Designing an antibody Fv against a cysteine dioxygenase family protein

The target is a cysteine dioxygenase family protein from a Planctomycetota bacterium: MTTSPDPTFAPPIRRLLDRVAAAAKLNDIEATCAGVKAALCEEIVDGGLELPRELVRPASDRYARRLLAKCPDNLFAIVIMVWGTGQGTPIHDHAGKWCVECVYDGRIKVTSYDRLEETETTARFRAEDVVFAEKGNAGALIPPRDYHVIENAREAPSVTIHVYGGEMDGCHAFFPLEADCYEKKWCDLCYTPIE

The starting Fv, with its heavy and light chains each numbered sequentially: VH: QVQLVQSGAELKKPGSSVKVSCKASGYTSFNSVYNWVKQAPGQGLEWIGRIDTPIGETHYNQDFKDKATLTVDKSTNTAYMELSSLRSEDTAVYYCARVADGSKEDWGQGTLVTVSS VL: DIQMTQSPSTLSASVGDRVTITCKASENNGLLLSWYQQKPGKAPKLLIYGTSYLGTGVPSRFSGSGSGTDFTLTISSLQPDDFATYYCGQTNPEGKTFGQGTKVEVK

The two are predicted to dock like this:
């Protein structure tokens, strides 16, 4: 865990980091996610949170994924995702970690999925809900009910902030195969270079 | 409701190439896979390969890996199959078939490619 | 590669007959088994997926069964619309293969 925010961060980012750290120390995942959600929504909408320009640039061939901050004790990590036009994810999980996601700028379509069956190499899914989210809208994802797809829902880049219960360097992703069956793969997650 | 519309029939000379398109219209889910299938005159179905839309990963029938190249354009919801170094045995109807979220599988109408001197 | 051996290649039948078509896979490492119907000049139509699930709008006279490497398509009472060619197909993460086809003809 970071004992204090990096003093070079602007005050709104430092406040976000302090609030997330406090929520992550709660010994109740539901309370943690509620605290992180409140922190993200309030700092984005009312707190004047401005992300560094270099973290919010889209990538041309896929979404961008950039680290804002990581707790030294690996209690949480904050990742910035940038979605260009037509970009999104496969169905994926979060490697057993809780996740809170909030829209910083733009509009996102989120589809949640129920897992029906799973083998070592495949899984069956059924779409559960579709939600459109805009600036300040947030959601919590708590395993085992954390399968979803995120898609950019506008004709300009969208930006989301993701807080994970520890650094997420991989996840299972699921790719369409036949009917409602998907190929299950472990995918390493890397950070997009800062330009 | 999704429709797959393939490009029209092609008459080609041996040694040339052809690119067949398969455009998905209507609501389309972000995650899908396109399969391409060959049917020579009077013959059965032969799988050529598939390409997914999340990352563009391809899998080819070994018999077609030096013949066919599969691509997708996500911005237009269009899959493509290019056949190179055409020969008379490449004369066939070529189908695309799309699988996406759920249990639906849609087939294009087929594209006749005729290779003739 | 998984080979699919389908039999018979041709079958003569009358309206009302029970028709059985079989398909044998060379191996099964988690394959997904489908059945298709094709009429002349038309694209194939999905009948059965996941061995036994009916495709959208497929009449209940069609059924699929099987386990391991042996799979069966059954038409319980053949109708005039069912004279067509039928294919099995398997899908796994590495690829897809079709059987050779079974033409169901008027007797």
């Amino acid at each position: 865990m970071t004992t204090s925010p990096d003093p070079t961060f602007a005050p709104p980012i430092r406040r976000l980091l302090d609030r997330v750290a406090a929520a992550a120390k709660l010994n109740d995942i539901e309370a943690t996610c509620a605290g992180v959600k409140a922190a993200l929504c309030e700092e984005i909408v009312d707190g004047g949170l401005e992300l560094p320009r270099e973290l919010v640039r889209p990538a041309s061939d896929r979404y961008a994924r950039r680290l804002l901050a990581k707790c030294p004790d690996n209690l949480f990590a904050i990742v910035i995702m940038v979605w260009g036009t037509g970009q999104g994810t496969p169905i994926h999980d979060h490697a057993g970690k809780w996740c809170v996601e909030c829209v910083y700028d733009g509009r996102i379509k989120v589809t949640s999925y129920d897992r029906l069956e799973e083998t070592e190499t495949t899984a069956r899914f059924r779409a559960e809900d579709v939600v459109f989210a805009e600036k300040g809208n947030a959601g919590a994802l708590i395993p085992p009910r954390d399968y979803h797809v995120i898609e950019n829902a506008r004709e300009a880049p969208s930006v989301t902030i993701h807080v994970y219960g520890g650094e997420m360097d991989g996840c299972h992703a699921f790719f369409p195969l036949e009917a409602d069956c998907y190929e299950k793969k472990w995918c390493d997650l890397c950070y997009t270079p800062i330009e | 409701q999704v429709q797959l519309v393939q490009s029209g029939a092609e008459l080609k000379k041996p040694g040339s190439s052809v690119k067949v398109s398969c455009k998905a219209s209507g609501y389309t889910s972000f995650n899908s896979v396109y399969n391409w299938v060959k049917q020579a005159p009077g013959q059965g179905l032969e799988w050529i390969g598939r390409i997914d839309t999340p990352i563009g990963e391809t899998h080819y029938n070994q018999d077609f890996k030096d013949k066919a190249t599969l691509t997708v354009d996500k911005s237009t919801n269009t899959a493509y199959m290019e056949l190179s170094s055409l020969r008379s045995e490449d004369t066939a109807v070529y189908y695309c078939a799309r699988v996406a979220d759920g249990s639906k599988e849609d087939w294009g109408q087929g594209t006749l490619v005729t290779v003739s001197s | 590669d998984i080979q699919m051996t389908q039999s018979p290649s041709t079958l003569s039948a009358s309206v009302g007959d029970r028709v059985t078509i079989t398909c044998k896979a060379s191996e099964n490492n988690g394959l997904l088994l489908s059945w298709y119907q094709q009429k002349p000049g038309k694209a194939p139509k999905l009948l059965i997926y996941g061995t036994s699930y009916l495709g959208t709008g497929v009449p209940s006279r069609f059924s699929g069964s099987g386990s391991g490497t042996d799979f069966t398509l059954t038409i319980s009472s053949l109708q005039p619309d069912d004279f067509a060619t039928y294919y099995c197909g398997q899908t796994n993460p590495e690829g897809k293969t079709f059987g050779q086809g079974t033409k169901v003809e008027v007797k």

Every structure and binding outcome here comes from prediction, not measurement.

1. We begin with heavy N31S/V33L/V99K/G102D, and predicted binding is greatly reduced from the starting design, our running best. Originally, heavy N31 hydrogen-bonds to the backbone of target T89, heavy V33 rests on target P176, and heavy V99 lies against target E178. Heavy G102 grazes target A179, D180 and Y182, so an aspartate there might be repelled by D180. But the variant cannot be placed reliably on the target, and we cannot single out a cause.

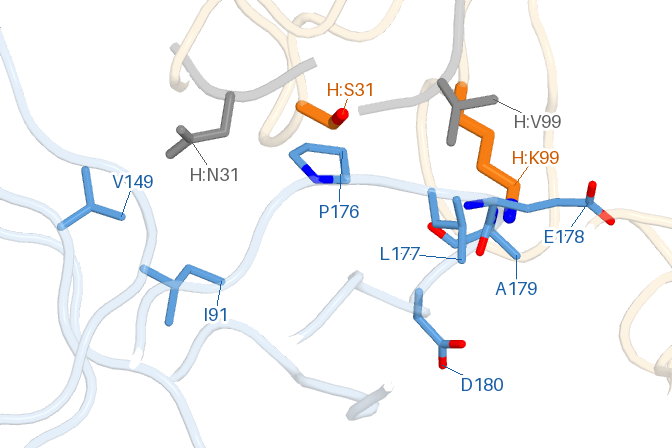
Heavy N31S and V99K near target I91 and P176 to D180, with the variant laid onto the earlier pose, old side chains in gray, new ones in orange and target residues in blue. These views use one predicted model apiece and draw its polar contacts as dashes; the text follows the consensus of the predictions, so the two can differ.

2. Next is heavy F30T, which is expected to be a weaker binder. In CDR-H1, the phenylalanine covers target Q87, G88, T89 and E151. Threonine instead hydrogen-bonds to target E151 through both side chain and backbone. Elsewhere, heavy P54 meets target P90, and heavy K74 bonds to the backbone of target D61. These gains apparently fail to make up for the ring's broad contact in this setting.

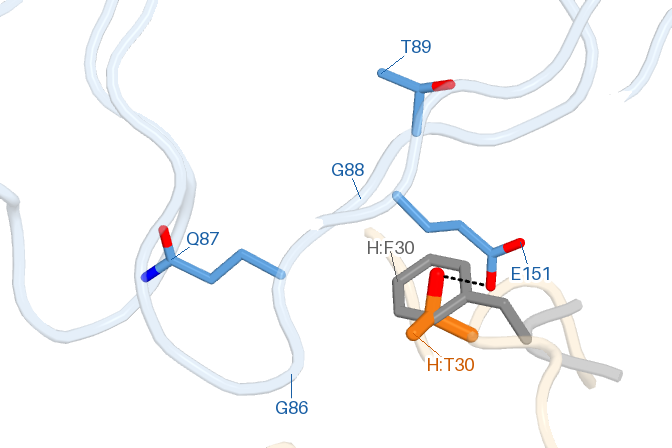
Heavy F30T with target G86, Q87, G88, T89 and E151.

3. With heavy Y27Q/V33E, predicted binding is sharply reduced, and no dependable pose emerges. Heavy Y27 only brushes target K109, whereas heavy V33 sits against target P176. A proline ring offers a carboxylate no compensation for lost water, which makes the glutamate a suspect, though it is not tested alone.

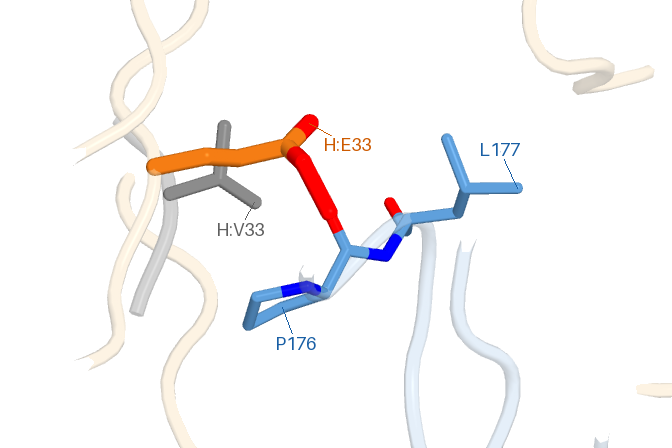
Heavy V33E beside target P176 and L177.

4. Heavy F30I/N31R/R50F/S103T is expected to be a much weaker binder. It removes the ring lying over target Q87 to T89 and puts a long, charged arginine where heavy N31 fits against target P90 and P176. Heavy R50 only skims target L177 and E183, as heavy S103 does target A179 and D180. Crowding at heavy 31 is plausible, but the variant's placement is too uncertain to show it.

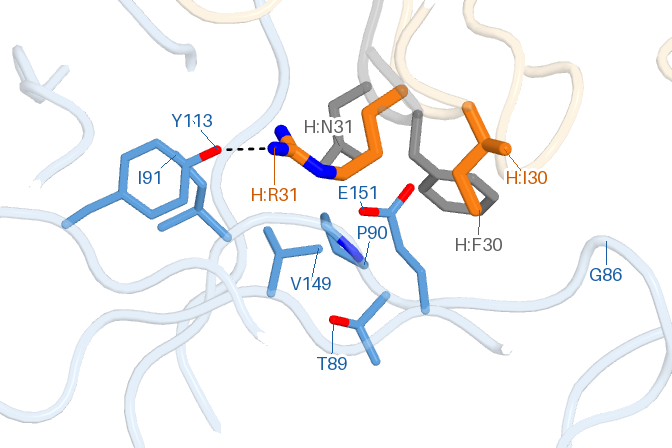
Heavy N31R and F30I among target T89, P90, I91, V149 and E151.

5. Now we take heavy F30T/V33T/G102P with light T91Y, and predicted binding is again greatly reduced. Besides changing the CDR-H1 contacts, this variant stiffens CDR-H3 with a proline. It also puts a large ring at light 91, where threonine touches target L177 and hydrogen-bonds to target E178. Without a trustworthy pose, we cannot divide the loss among these replacements.

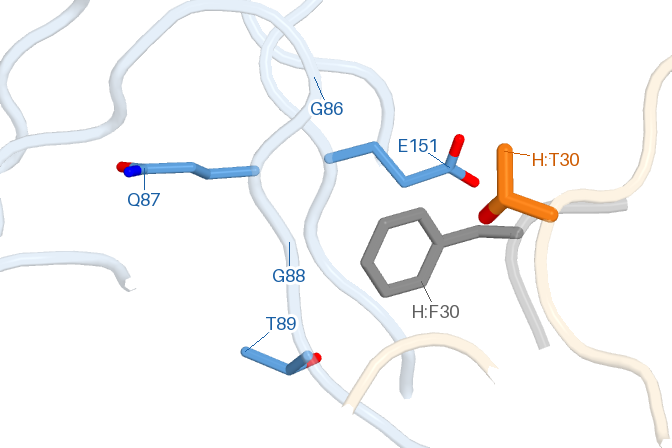
Heavy F30T near target G86 to T89 and E151, with the variant laid onto the earlier pose.

6. Heavy R50K gives a variant expected to bind more weakly. The arginine, in CDR-H2, is at the margins of target L177 and E183. Lysine keeps the charge but only the faint touch on L177, while heavy V99 gains contact with target P176. Such small shifts explain little, though arginine's reach toward the acidic target E183 may matter.

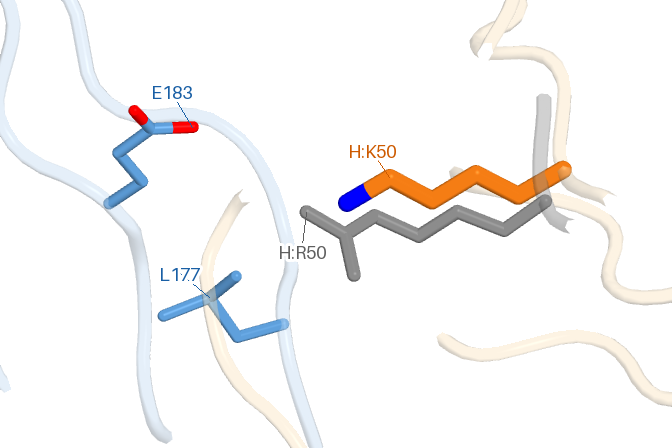
Heavy R50K with target L177 and E183.

7. Turning to light Y49R/Y53M, we find predicted binding strongly reduced. Light Y49, a framework residue, lies against target A179, and light Y53 in CDR-L2 just reaches target R124. Both rings give way to flexible side chains, and the complex no longer has a well-defined arrangement. This pair alone cannot tell us which ring matters.

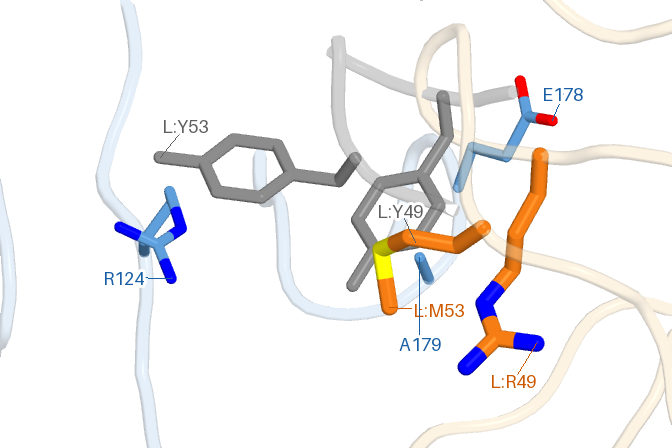
Light Y49R and Y53M near target R124, E178 and A179.

8. Light Y49R by itself is also expected to be a far weaker binder, again with no reliable pose. So this replacement is enough to account for the previous loss. The small methyl group of target A179 probably suits a flat aromatic face better than a charged chain, even with acidic target residues on either side.

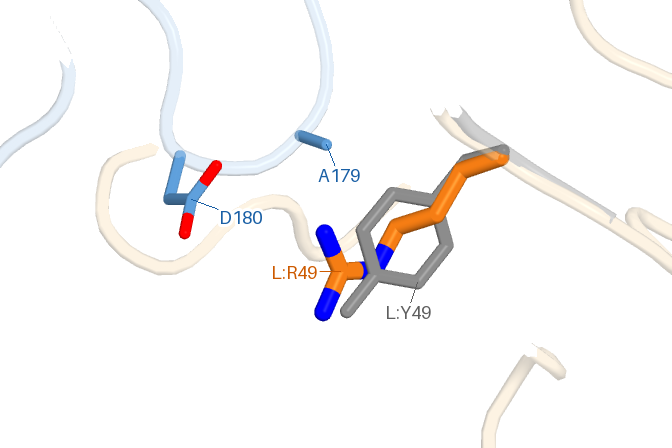
Light Y49R by target A179 and D180, with the variant laid onto the earlier pose.

9. For heavy N31I with light N92Q, predicted binding is reduced. Isoleucine keeps the contacts with target P90 and P176 but cannot make asparagine's hydrogen bond to the backbone of target T89. Light 92 stays at the fringe of target L177. Heavy F30 gains target G86 and heavy V99 gains target P176, while heavy P54 loses target F175. The missing hydrogen bond is a likely contributor, although the replacements are not separated.

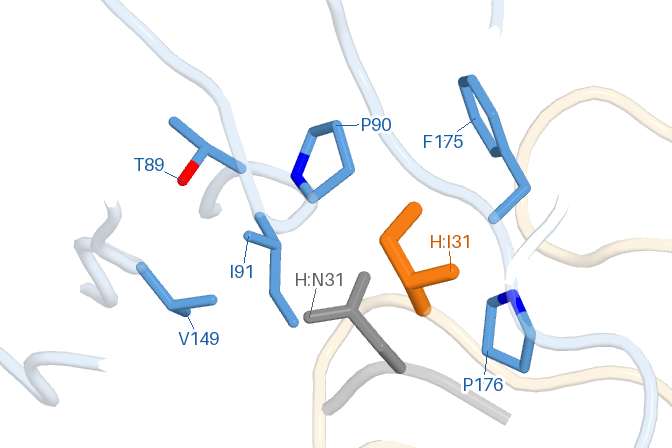
Heavy N31I with target T89, P90, I91, F175 and P176.

10. Heavy D101P is expected to make a much weaker binder. This CDR-H3 aspartate hydrogen-bonds to target Y113 and Y182, and a carboxylate is a good partner for tyrosine hydroxyls. Proline has no such group and also constrains the loop. Either effect could explain why the variant finds no convincing position on the target.

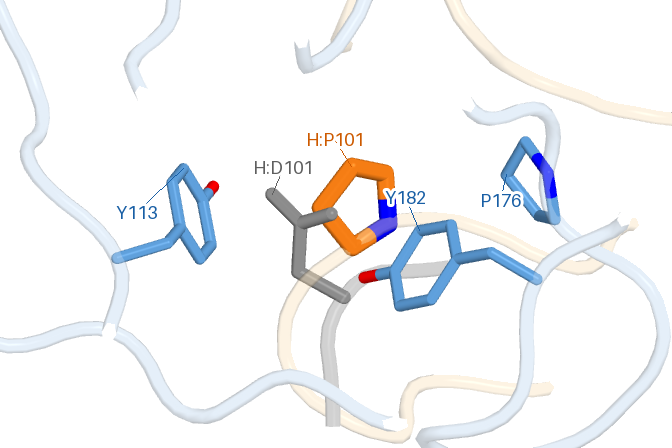
Heavy D101P with target Y113, P176 and Y182.

11. With heavy R50M, predicted binding is severely reduced and the pose becomes uncertain. Methionine is long but neutral, and it fares worse than lysine did. That order suggests that positive charge helps near target E183, with arginine's shape helping further. The arginine's faint contacts do not explain so large an effect, so it may also support the antibody's own loops.

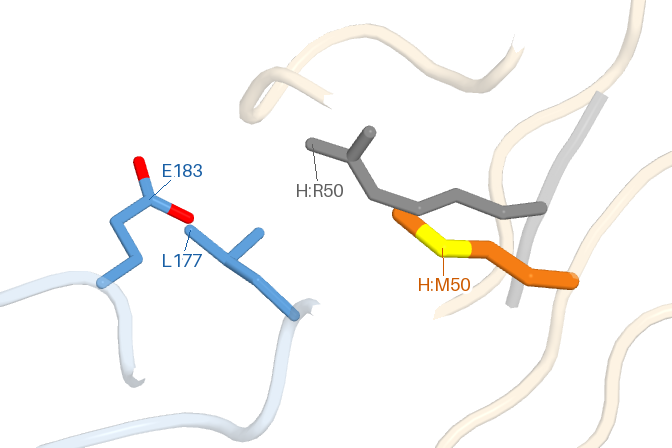
Heavy R50M beside target L177 and E183.

12. We combine heavy D101E with light Y49K, and the variant is expected to be far weaker as a binder. Glutamate keeps the charge facing target Y113 and Y182 but adds length, while lysine removes the ring from target A179. No credible pose results. Given the arginine result at light 49, the lysine could be sufficient, so glutamate's own effect remains open. The starting design is still the running best.

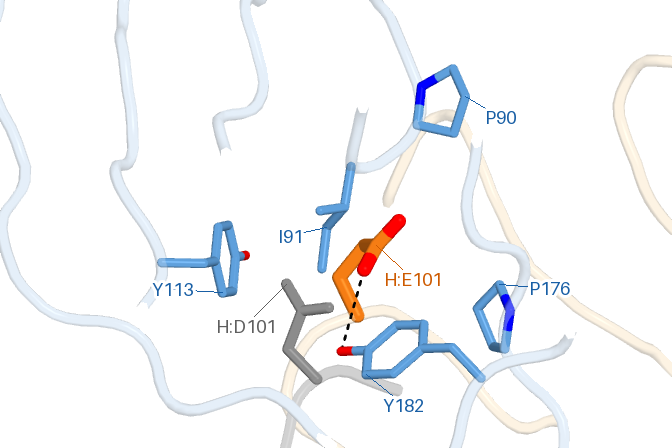
Heavy D101E near target P90, Y113, P176 and Y182.

13. Next comes heavy D52N, and predicted binding is improved. Both aspartate and asparagine make only glancing contact with target F175. Elsewhere, light P93 now meets target T122, and heavy E57 comes close to the like charge of target E183. These contacts do not clearly explain the gain, but a neutral amide may sit more comfortably beside an aromatic ring and an acidic neighbourhood. This variant becomes the running best.

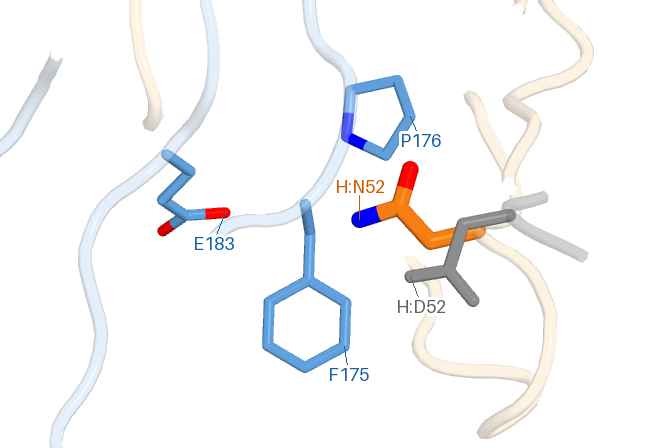
Heavy D52N with target F175, P176 and E183.

14. On that background, heavy V33T/P54F is expected to be a much stronger binder. Valine at heavy 33 touched target P176 and L177. The similarly sized threonine keeps the P176 contact and adds a hydrogen bond to its backbone. At heavy 54, proline rested on target F175, whereas phenylalanine extends across target R62, Y63, P90 and F175, a surface well suited to an aromatic ring. Heavy N31 trades its backbone partner from target T89 to F174, heavy N52 settles against target F175, and heavy I55 meets target K185. Heavy Y27 loses a hydrogen bond to target K109, and light L32 loses contact with target E178. Either replacement could drive the gain, and both pass into the running best.

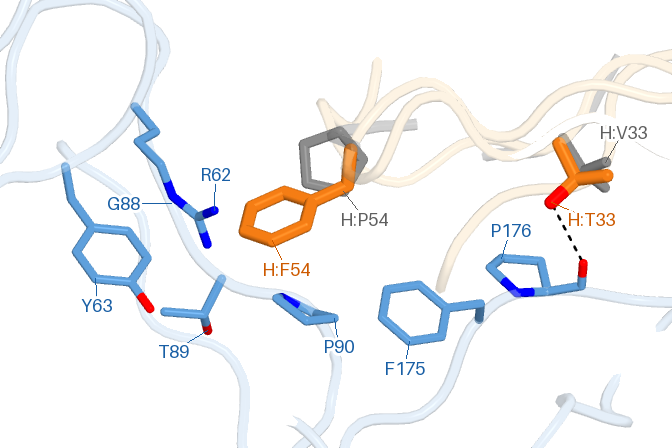
Heavy P54F and V33T with target R62, Y63, P90, F175 and P176.

15. With light L32E/T91Y, predicted binding is greatly reduced, and the running best stays as it is. Light L32 makes nonpolar contact with target L177 and C181, a poor setting for a carboxylate. Light T91 fits against target L177 and E178 and hydrogen-bonds to the latter, where tyrosine may be too bulky. Both explanations are tentative, since the replacements come together and the variant cannot be reliably positioned.

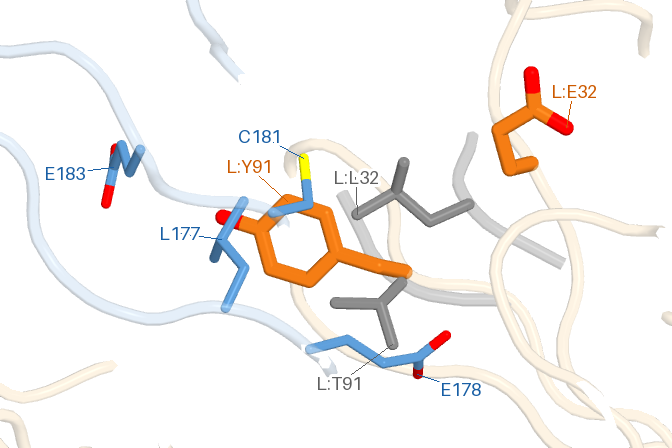
Light T91Y and L32E near target L177, E178, C181 and E183, with the variant laid onto the earlier pose.

16. We try heavy F30T/A100G with light Y53K/P93V, and predicted binding is improved. At light 53, tyrosine lay against target R124. Lysine forms a salt bridge with target D180, though it is also near the positive charge of R124. Heavy T30 keeps only target Q87 from the old ring's contacts, while heavy F54 gains target T89. Heavy G100 skims target P176 and Y182, as alanine did, and now A179 too. Light V93 retains target E183 but gives up T122 and L177. Target E178 loses its contacts with light T91 and its salt bridge with light K96, while gaining light L32 and a hydrogen bond from the backbone of light G50. F30T alone reduced predicted binding earlier, so it may be tolerated now because heavy F54 covers nearby surface, or its cost may simply be outweighed. No single replacement can take the credit, and all are carried forward.

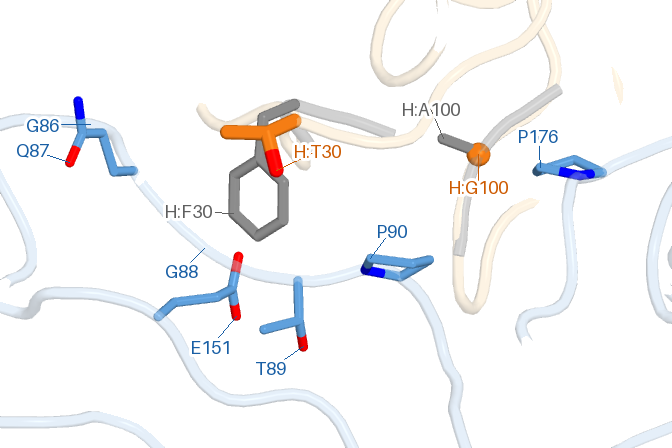
Heavy F30T and A100G with target G86 to P90, E151 and P176.

This variant is the best overall. It carries heavy F30T/V33T/D52N/P54F/A100G and light Y53K/P93V, has a confidently modelled interface, and is expected to be a far stronger binder than the starting design.

Its sequence is: VH: QVQLVQSGAELKKPGSSVKVSCKASGYTSTNSTYNWVKQAPGQGLEWIGRINTFIGETHYNQDFKDKATLTVDKSTNTAYMELSSLRSEDTAVYYCARVGDGSKEDWGQGTLVTVSS VL: DIQMTQSPSTLSASVGDRVTITCKASENNGLLLSWYQQKPGKAPKLLIYGTSKLGTGVPSRFSGSGSGTDFTLTISSLQPDDFATYYCGQTNVEGKTFGQGTKVEVK

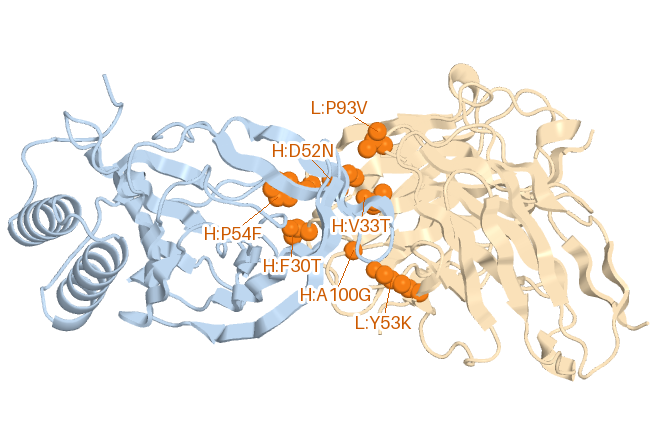
The whole final complex, with the target in pale blue, the binder in pale orange and side chains that differ from the start as orange spheres.

So what does this target want? The predictions favor a binder that covers target F174 to K185 along with the patch around target P90. On the heavy chain, they favor small polar side chains at 31 and 33, asparagine and threonine, that bond to the target's backbone while lying against P176. They favor a neutral amide at heavy 52 and an aromatic ring at heavy 54 spanning target R62, P90 and F175, although the evidence for that ring is shared with heavy T33. Arginine is preferred at heavy 50, and aspartate at heavy 101 facing target Y182.

On the light chain, the predictions favor tyrosine at 49 over target A179, with leucine at 32 and a compact threonine at 91 against target L177. Salt bridges from light K53 to target D180 and from heavy E57 to target K185 accompany the best design, but neither is tested alone.

The predictions argue against a positive charge at light 49, proline at heavy 101, lysine or methionine at heavy 50, and swapping the heavy 30 ring for threonine with no other change. Less certainly, they disfavor bulk at light 91, loss of the amide at heavy 31, and acidic side chains at heavy 33 or light 32, where the target offers mainly nonpolar surface.